An arginine near the end of a helix was the most distinctive residue of this site on a helix-turn-helix domain protein from Desulfovibrionaceae, since both chains of the starting antibody Fv converged on it. The structures and effects described here all come from computational models, and none was checked by experiment.

Target sequence: MKRDGNKIRAWMVERRISVSDVARSAGISRSMVSETIHGRRNNRKALRALIEVGCPEKLLSLPEDLQGQQAA

Starting Fv: VH: EVQLVQSGAEVKKPGSSVKVSCKASGYTLSNNPIHWVRQAPGQGLEWIGEIIPLIDLINYNQKFKDRATLTVDKSTSTAYMELSSLRSEDTAVYYCARYINSYYSGTFKIIWGQGTLVTVSS VL: DIQMTQSPSSVSASVGDRVTITCKASQGVSNYYAWYQQKPGKSPKLLIYAAYNLQSGVPSRFSDSGSGTDFTLTISSLQPEDFATYFCQQLLNYSSTFGGGTKVEIK

This is the structural model for those sequences.
């Protein structure tokens, strides 16, 4: 699993999407979103919000156990 | 199988406004981005703007920023694009499009409305 | 804004021909670009988004290749249903832009 946090943040900047936007929409702290973007965590609410705003899934490098799993 | 159904064709005079609707058929509007695009007769595609309901973000093509207004009414699952101060060069087919990442399969879908012809003539 | 310059503007071709369509972005867009097919009176249809897999239901004769700012859509063996107008789009920047289109016509 390889999440490139710099590429994810660059994508967000080009789309004018802030870390705060994602955190607010997901109901979690900005720190949790940042740590997820940089691959230190796999917070499902953060990953779902990033996908929903249009972040390509390949950029997020989802763990296999999260792919095709939404019931949790 | 989600469809986007747009309002019917309109004929407008210069200087007036038009508001085109785009309703999700069979589903509530998702939190995904909704884009608006137009195509003048015999011409290419021109991006007007996007609205991302999940984060209340609206981005406009700078060309339209002062005349276009994008909104979403989640209670009716309907997106709207309003264009004011119409001119003859605004005659075009206006499309809404919903950009969807598939959370489960990693596929990307773009679902387009059928288009709404807006004719601006004196 | 990132400009997408598409060429040619039209091409006359026969069934079975190999057709190539190019787009050049005014700055790098990585794999954040797409190709569409549009038939008269219809909405555009997504063929390829380079950041994702080929779309379901798109024939294997459609392919793309891209490097930096130059992107090519190839139809390896043109079929009757492929006569249409094709567009590229950059999806990197928030102010998205389209190429001017390429009309593929029967010779």
């Amino acid at each position: 699993m390889k999440r490139d946090g710099n590429k994810i943040r660059a994508w967000m900047v080009e789309r004018r999407i802030s870390v705060s936007d994602v955190a607010r929409s997901a109901g979690i702290s900005r720190s949790m979103v940042s740590e997820t973007i940089h691959g230190r965590r796999n917070n499902r609410k953060a990953l779902r919000a990033l996908i929903e705003v249009g972040c390509p899934e390949k950029l997020l490098s989802l763990p296999e156990d999260l792919q095709g799993q939404q019931a949790a | 199988e989600v469809q986007l159904v747009q309002s019917g064709a309109e004929v407008k005079k210069p200087g007036s406004s038009v508001k085109v609707s785009c309703k999700a058929s069979g589903y509530t509007l998702s939190n995904n981005p909704i884009h608006w695009v137009r195509q003048a007769p015999g011409q290419g595609l021109e991006w007007i703007g996007e609205i991302i309901p999940l984060i209340d973000l609206i981005n406009y093509n700078q060309k339209f920023k002062d005349r276009a207004t994008l909104t979403v009414d989640k209670s009716t699952s309907t997106a709207y694009m309003e264009l004011s101060s119409l001119r003859s060069e605004d005659t075009a087919v206006y499309y809404c499009a919903r950009y969807i990442n598939s959370y489960y399969s990693g596929t990307f879908k773009i679902i387009w409305g059928q288009g709404t012809l807006v004719t601006v003539s004196s | 804004d990132i400009q997408m310059t598409q060429s040619p503007s039209s091409v006359s071709a026969s069934v079975g021909d190999r057709v190539t369509i190019t787009c050049k972005a005014s700055q790098g867009v990585s794999n954040y670009y797409a190709w569409y097919q549009q038939k008269p009176g219809k909405s555009p249809k997504l063929l390829i988004y380079a950041a994702y897999n080929l779309q379901s239901g798109v024939p294997s004769r459609f392919s793309d290749s891209g490097s930096g700012t130059d992107f090519t859509l190839t139809i390896s063996s043109l079929q009757p249903e492929d006569f249409a107008t094709y567009f590229c789009q950059q999806l990197l920047n928030y102010s998205s832009t389209f190429g001017g289109g390429t009309k593929v016509e029967i010779k």

Numbering is sequential along each chain. Binder residues are marked heavy or light, and all others are the target's. The arginine, Arg15, formed a salt bridge with heavy Glu50, while light CDR3 lay along Glu14 to Arg16. Heavy CDR2 covered Ile17 and Val53, heavy CDR1 met Glu52, heavy CDR3 reached Ile51 and Gln70, and light Tyr32 and Tyr52 rested on Pro56. Each mutant was built on the best design so far, the baseline, and compared with it.

The first mutant carried heavy p.Tyr103Trp in CDR3, where the tyrosine had leaned on target Arg48, Ile51 and Gln70. Predicted affinity rose, and the substitution was kept. The tryptophan retained Arg48 and Ile51, touched Ala71 in place of Gln70, and made a backbone-to-backbone hydrogen bond with Gly68. An aromatic face suits isoleucine and the aliphatic stem of arginine, but both rings offer one, so the gain may have reflected how the target's C-terminal tail settled in this design.

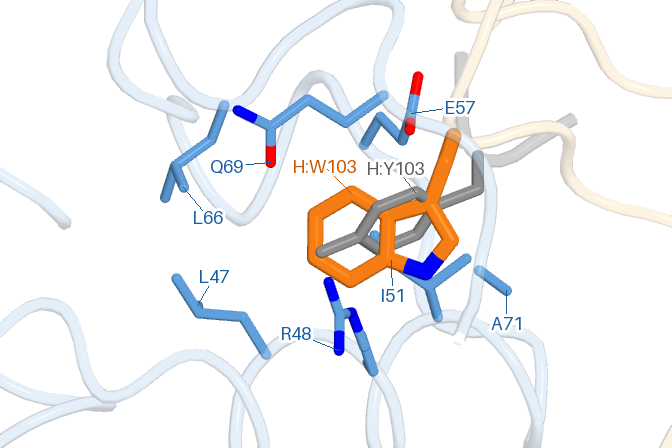
Heavy p.Tyr103Trp is shown with the old side chain in gray, the new one in orange, and target residues including Arg48, Ile51 and Ala71 in blue. In every panel, a dashed line is a polar contact in that particular model; the text goes by what most predictions agree on, which may be fewer bonds.

Light p.Tyr52Asp was paired with light p.Ser96Tyr. The CDR2 tyrosine had lain against target Pro56 and Glu57 and hydrogen-bonded to the Glu57 backbone, while the CDR3 serine had bonded to Arg15. This mutant was predicted to bind far worse and was dropped. Light Tyr96 still bonded to Arg15, but light Asp52 had no lasting contact, and losses elsewhere included the heavy Glu50 salt bridge. An acid near Glu57 or crowding around Arg15 could each have been responsible.

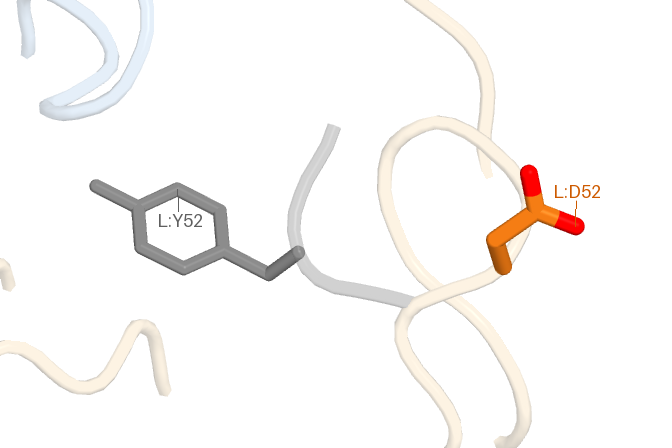
Light p.Tyr52Asp is shown with the old binder laid onto the new pose and no target residue near enough to draw.

Heavy p.Leu57Lys and light p.Asn53Gly altered both CDR2 loops. The leucine had only grazed target Arg15, Arg16 and Ile17, as the asparagine had Lys58. The pair came out ahead in the prediction, and both joined the baseline. Heavy Lys57 lay along Arg16 and hydrogen-bonded to its backbone, whereas light Gly53 had no steady partner. A long, flexible amine reaching a backbone carbonyl is a plausible source of the gain, although the two substitutions were never separated.

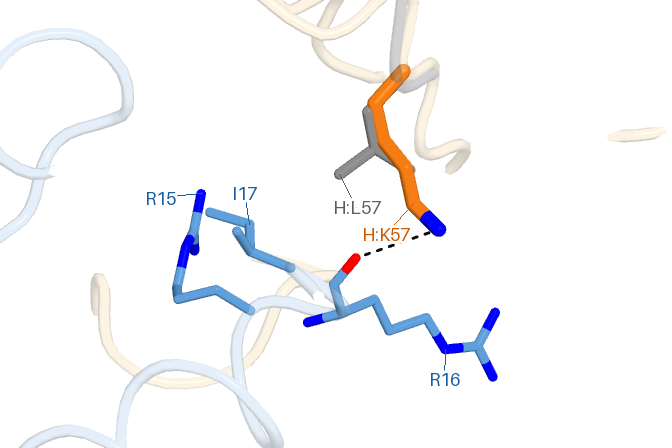
Heavy p.Leu57Lys appears beside target Arg15, Arg16 and Ile17.

Light p.Leu91Gly removed the side chain of a CDR3 residue whose backbone had hydrogen-bonded to target Arg15. Predicted affinity fell sharply, so the leucine stayed. The glycine merely brushed Arg15, and the bonds from light Asn93 to Glu14 and heavy Asn31 to Glu52 disappeared, though others formed elsewhere. The leucine probably supported the loop's shape in a way that flexible glycine could not.

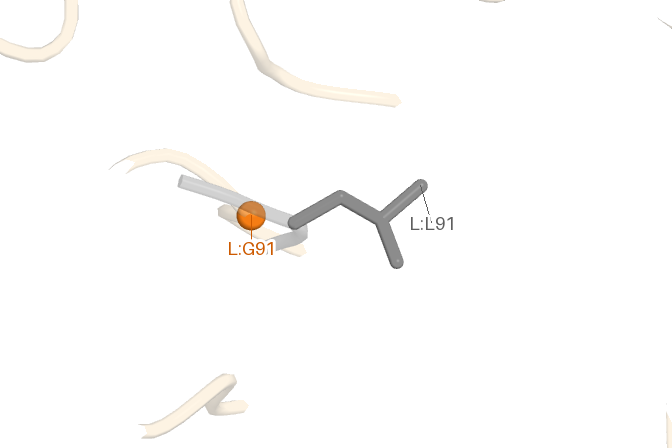
Light p.Leu91Gly is shown with no target residue within drawing distance.

The next mutant combined heavy p.Tyr104Phe with light p.Tyr32Lys. The heavy CDR3 tyrosine had touched target Gln69 and Gln70, with a backbone-to-backbone bond to Gln69, and the light CDR1 tyrosine had covered Trp11 and Pro56. The predicted effect was strongly negative, and neither was kept. No reliable pose emerged, so contacts could not explain the result. On chemistry alone, putting a charge against tryptophan and proline looked more disruptive than removing a hydroxyl.

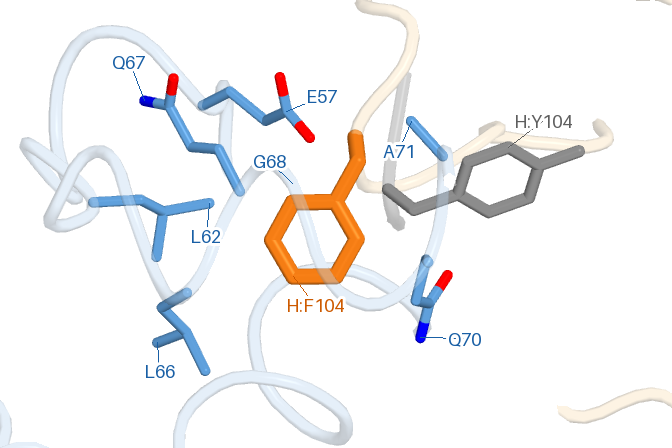
Heavy p.Tyr104Phe is drawn with target residues including Leu62, Leu66 and Gln70.

Heavy p.Asn101Ile came with light p.Leu91Tyr. The heavy CDR3 asparagine had hydrogen-bonded to the target backbone at Ile51, Gly54 and Cys55, and the leucine had made its backbone bond to Arg15. This pair finished far behind in the prediction and was discarded. The complex could not be modelled with confidence. Isoleucine cannot reproduce an amide's hydrogen bonds, and tyrosine may have been too bulky for light CDR3, but their shares of the loss remained unknown.

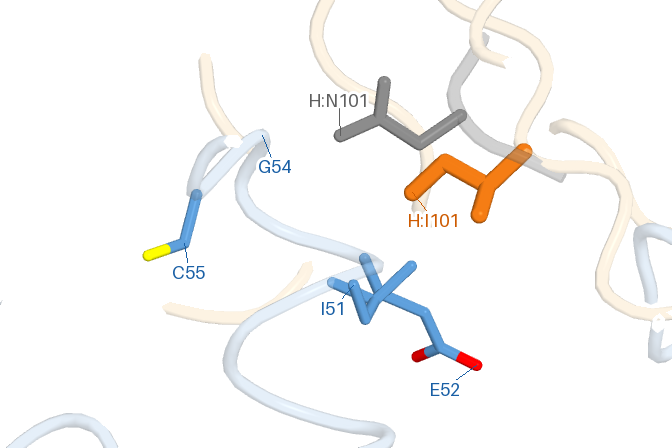
Heavy p.Asn101Ile is shown with target Ile51, Glu52, Gly54 and Cys55.

In CDR1, heavy p.Asn31Arg replaced an asparagine that had touched and hydrogen-bonded to target Glu52. The mutant was predicted to bind better and became the baseline. The arginine still lay against Glu52 and now formed a salt bridge with it. Giving this helical glutamate an oppositely charged partner was the likely benefit.

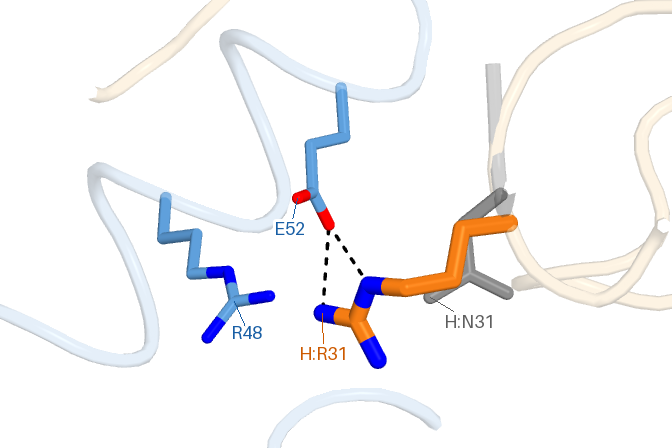
Heavy p.Asn31Arg appears with target Arg48 and Glu52.

Heavy p.Lys57Trp exchanged the CDR2 lysine that had run along target Arg16 and bonded to its backbone. The change was expected to hurt badly, and the lysine was retained. There was no trustworthy pose to inspect. A rigid indole may simply have fitted poorly at an edge that had accommodated both leucine and lysine.

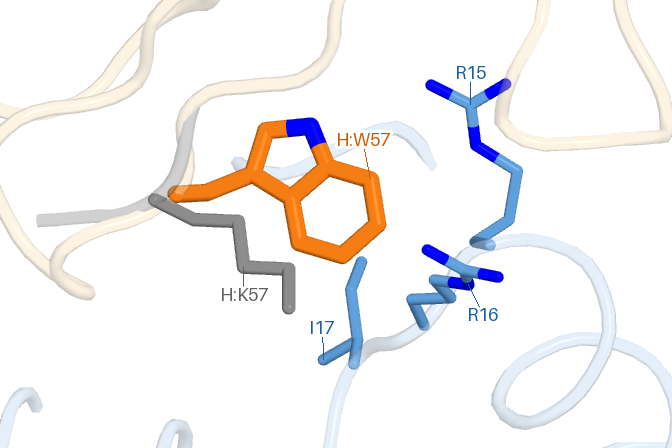
Heavy p.Lys57Trp is laid onto the earlier design's pose, beside target Arg15, Arg16 and Ile17.

Heavy p.Asn32Lys and heavy p.Tyr104Asn were made together. The CDR1 asparagine had bonded to the backbone of target Glu52, and the tyrosine had rested on Gln70. Predicted affinity fell, leaving the baseline unchanged. Heavy Lys32 only skimmed Glu52, heavy Asn104 hardly reached Gly68 and Gln69, and heavy Leu54 came off Val53. Lysine was perhaps too long to replace the short backbone bond, though losing the ring may also have contributed.

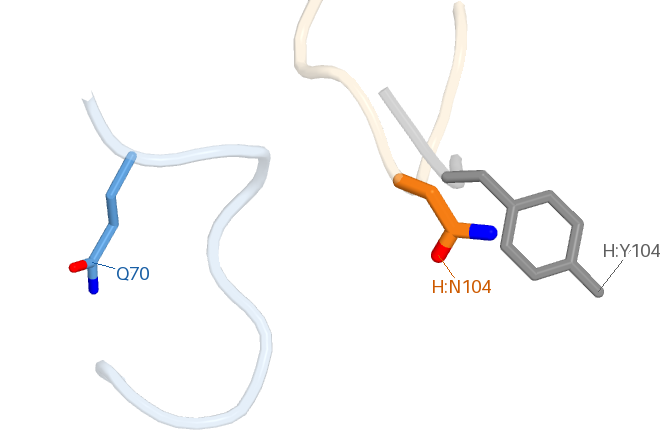
Heavy p.Tyr104Asn is drawn with target Gln70.

Heavy p.Tyr104Gln changed the same tyrosine on target Gln70, this time alone. Predicted binding was about the same, and the baseline stood. The glutamine also settled against Gln70, suggesting that this contact did not require an aromatic ring.

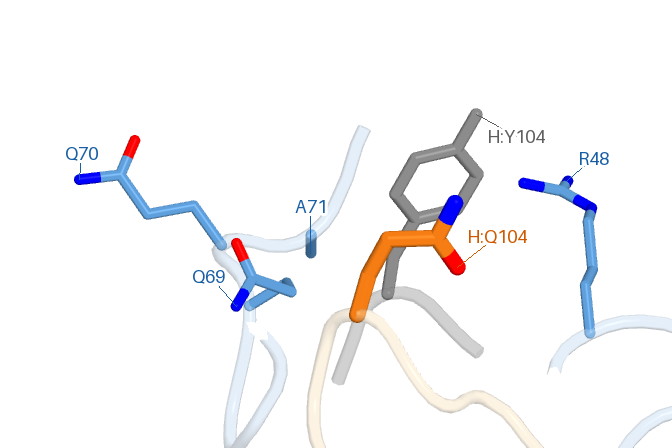
Heavy p.Tyr104Gln is shown among target Arg48, Gln69, Gln70 and Ala71.

Heavy p.Trp103Tyr restored the original CDR3 residue where the tryptophan now touched target Leu47, Arg48, Ile51, Leu62 and Gln70. The mutant came out roughly level in the prediction, and tryptophan remained. Tyrosine held Leu47, Arg48 and Ile51 without the other partners. That helical patch therefore seemed to accept either ring, and the earlier advantage of tryptophan apparently depended on the surrounding design.

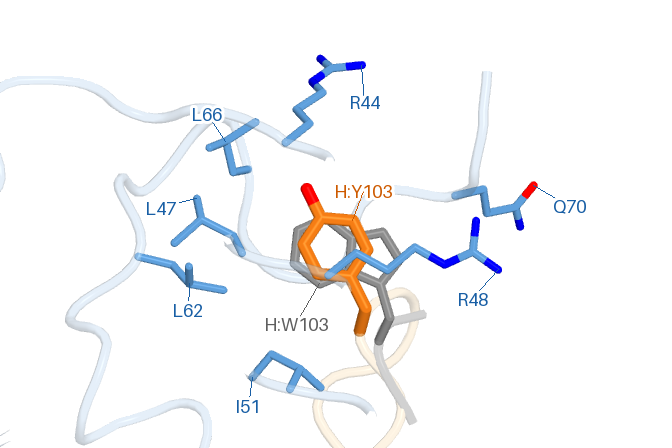
Heavy p.Trp103Tyr appears with target residues including Leu47, Arg48, Ile51 and Leu62.

Heavy p.Ile55Asn put an amide in CDR2 where isoleucine had nestled against target Ile17, Asp21 and Val53. A large drop in predicted affinity ruled it out. The asparagine bonded to Asp21 and the Arg16 backbone, and heavy Arg31 picked up Ser25 and Ala49. However, heavy Ile52 left Val53, heavy Leu54 left Ala49, and heavy Lys57 lost its bond to Arg16. The new hydrogen bonds apparently could not compensate for a disrupted hydrophobic cluster.

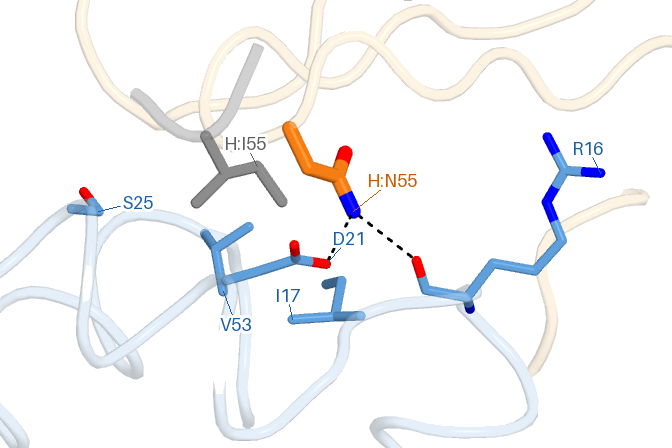
Heavy p.Ile55Asn is shown with target Arg16, Ile17, Asp21, Ser25 and Val53.

Light p.Tyr52Phe took the hydroxyl from the CDR2 tyrosine that had covered target Pro56 and bonded to the Glu57 backbone. It was predicted to bind worse and was not adopted. The ring stayed on Pro56, but the hydrogen bond was gone, as was the contact of heavy Leu54 with Val53. The hydroxyl thus appeared to matter, possibly by helping to position the whole Fv.

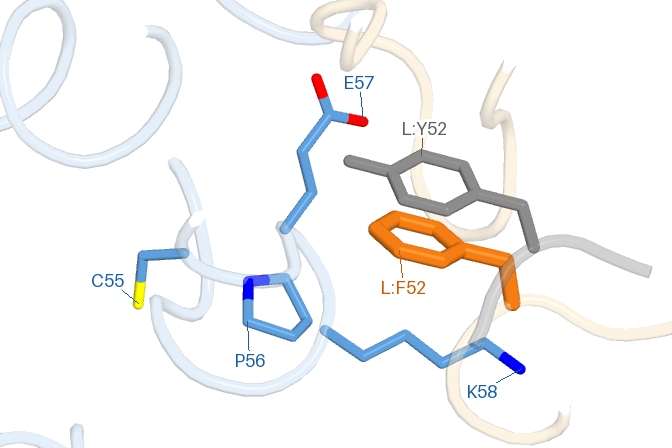
Light p.Tyr52Phe is drawn beside target Cys55, Pro56, Glu57 and Lys58.

Heavy p.Asn101Asp placed an acid where the CDR3 amide had bonded to the target backbone at Ile51, Gly54 and Cys55. The predicted effect was negative, so asparagine stayed. The pose shifted, and the aspartate bonded to the Glu57 backbone, close to that residue's own negative charge. Some contacts formed elsewhere, but heavy Asn32 lost its Glu52 bond, heavy Leu54 left Val53 and heavy Trp103 left Leu47. Like isoleucine, charged aspartate has no side-chain donor for backbone carbonyls, which probably released this anchor.

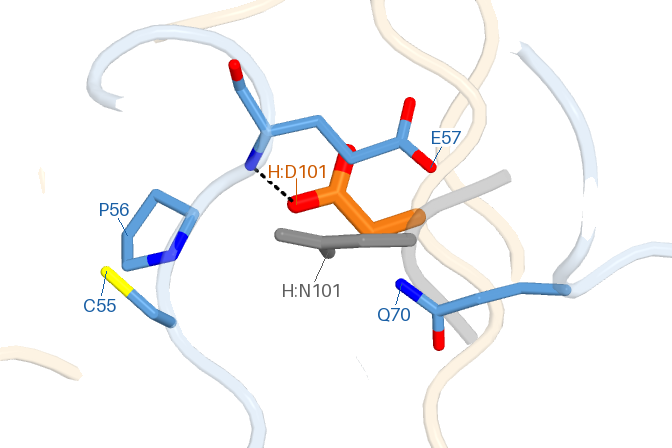
Heavy p.Asn101Asp is shown with the old binder laid onto the new pose, near target Cys55, Pro56, Glu57 and Gln70.

Another mutant joined heavy p.Tyr104Phe to light p.Asn93Phe. The tyrosine had touched target Gln70, while the light CDR3 asparagine had bonded to Glu14 and, through its backbone, to Arg15. Predicted affinity hardly moved, and neither was carried forward. Heavy Phe104 kept Gln70, and light Phe93 lay against Glu14 with its Arg15 bond intact, although light Leu91 lost its own. This tolerance of heavy Phe104 pointed to light p.Tyr32Lys as the likelier cause of the loss when those two were paired.

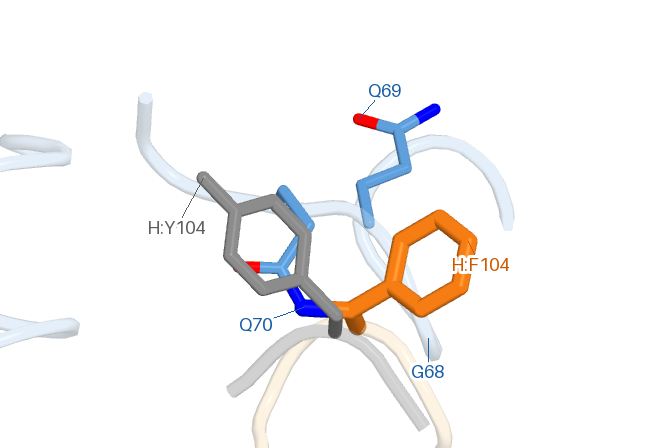
Heavy p.Tyr104Phe appears with target Gly68, Gln69 and Gln70.

The best design overall carried heavy p.Asn31Arg, heavy p.Leu57Lys, heavy p.Tyr103Trp and light p.Asn53Gly. It was predicted to bind far better than the starting Fv, with a confidently modelled interface.

Final Fv: VH: EVQLVQSGAEVKKPGSSVKVSCKASGYTLSRNPIHWVRQAPGQGLEWIGEIIPLIDKINYNQKFKDRATLTVDKSTSTAYMELSSLRSEDTAVYYCARYINSWYSGTFKIIWGQGTLVTVSS VL: DIQMTQSPSSVSASVGDRVTITCKASQGVSNYYAWYQQKPGKSPKLLIYAAYGLQSGVPSRFSDSGSGTDFTLTISSLQPEDFATYFCQQLLNYSSTFGGGTKVEIK

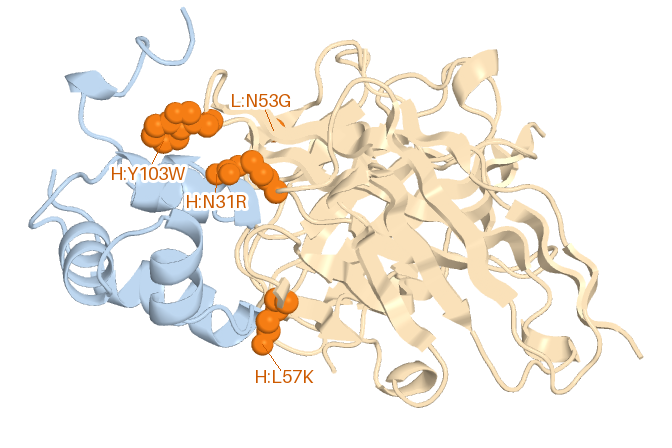
The whole final complex is shown with the target in pale blue, the binder in pale orange, and side chains that differ from the start as orange spheres.

The predictions favored a binder that combined a hydrophobic cluster with well-placed bonds to the target backbone. Heavy Ile52, Leu54 and Ile55 supplied the aliphatic cover around target Ile17 and Val53. The preferred backbone partners were an amide at heavy 101 and a tyrosine at light 52, probably along with asparagine at heavy 32 and lysine at heavy 57. Arginine at heavy 31 suited target Glu52, while target Arg15 was held by heavy Glu50 and a light CDR3 with leucine at 91. Either tyrosine or tryptophan served at heavy 103, and a ring at light 32 seemed worth preserving.

Heavy 104 and, less certainly, light 93 left room for variation. The predictions argued against a polar residue at heavy 55, an acid at heavy 101, a bulky ring at heavy 57, glycine at light 91, and removal of the hydroxyl at light 52.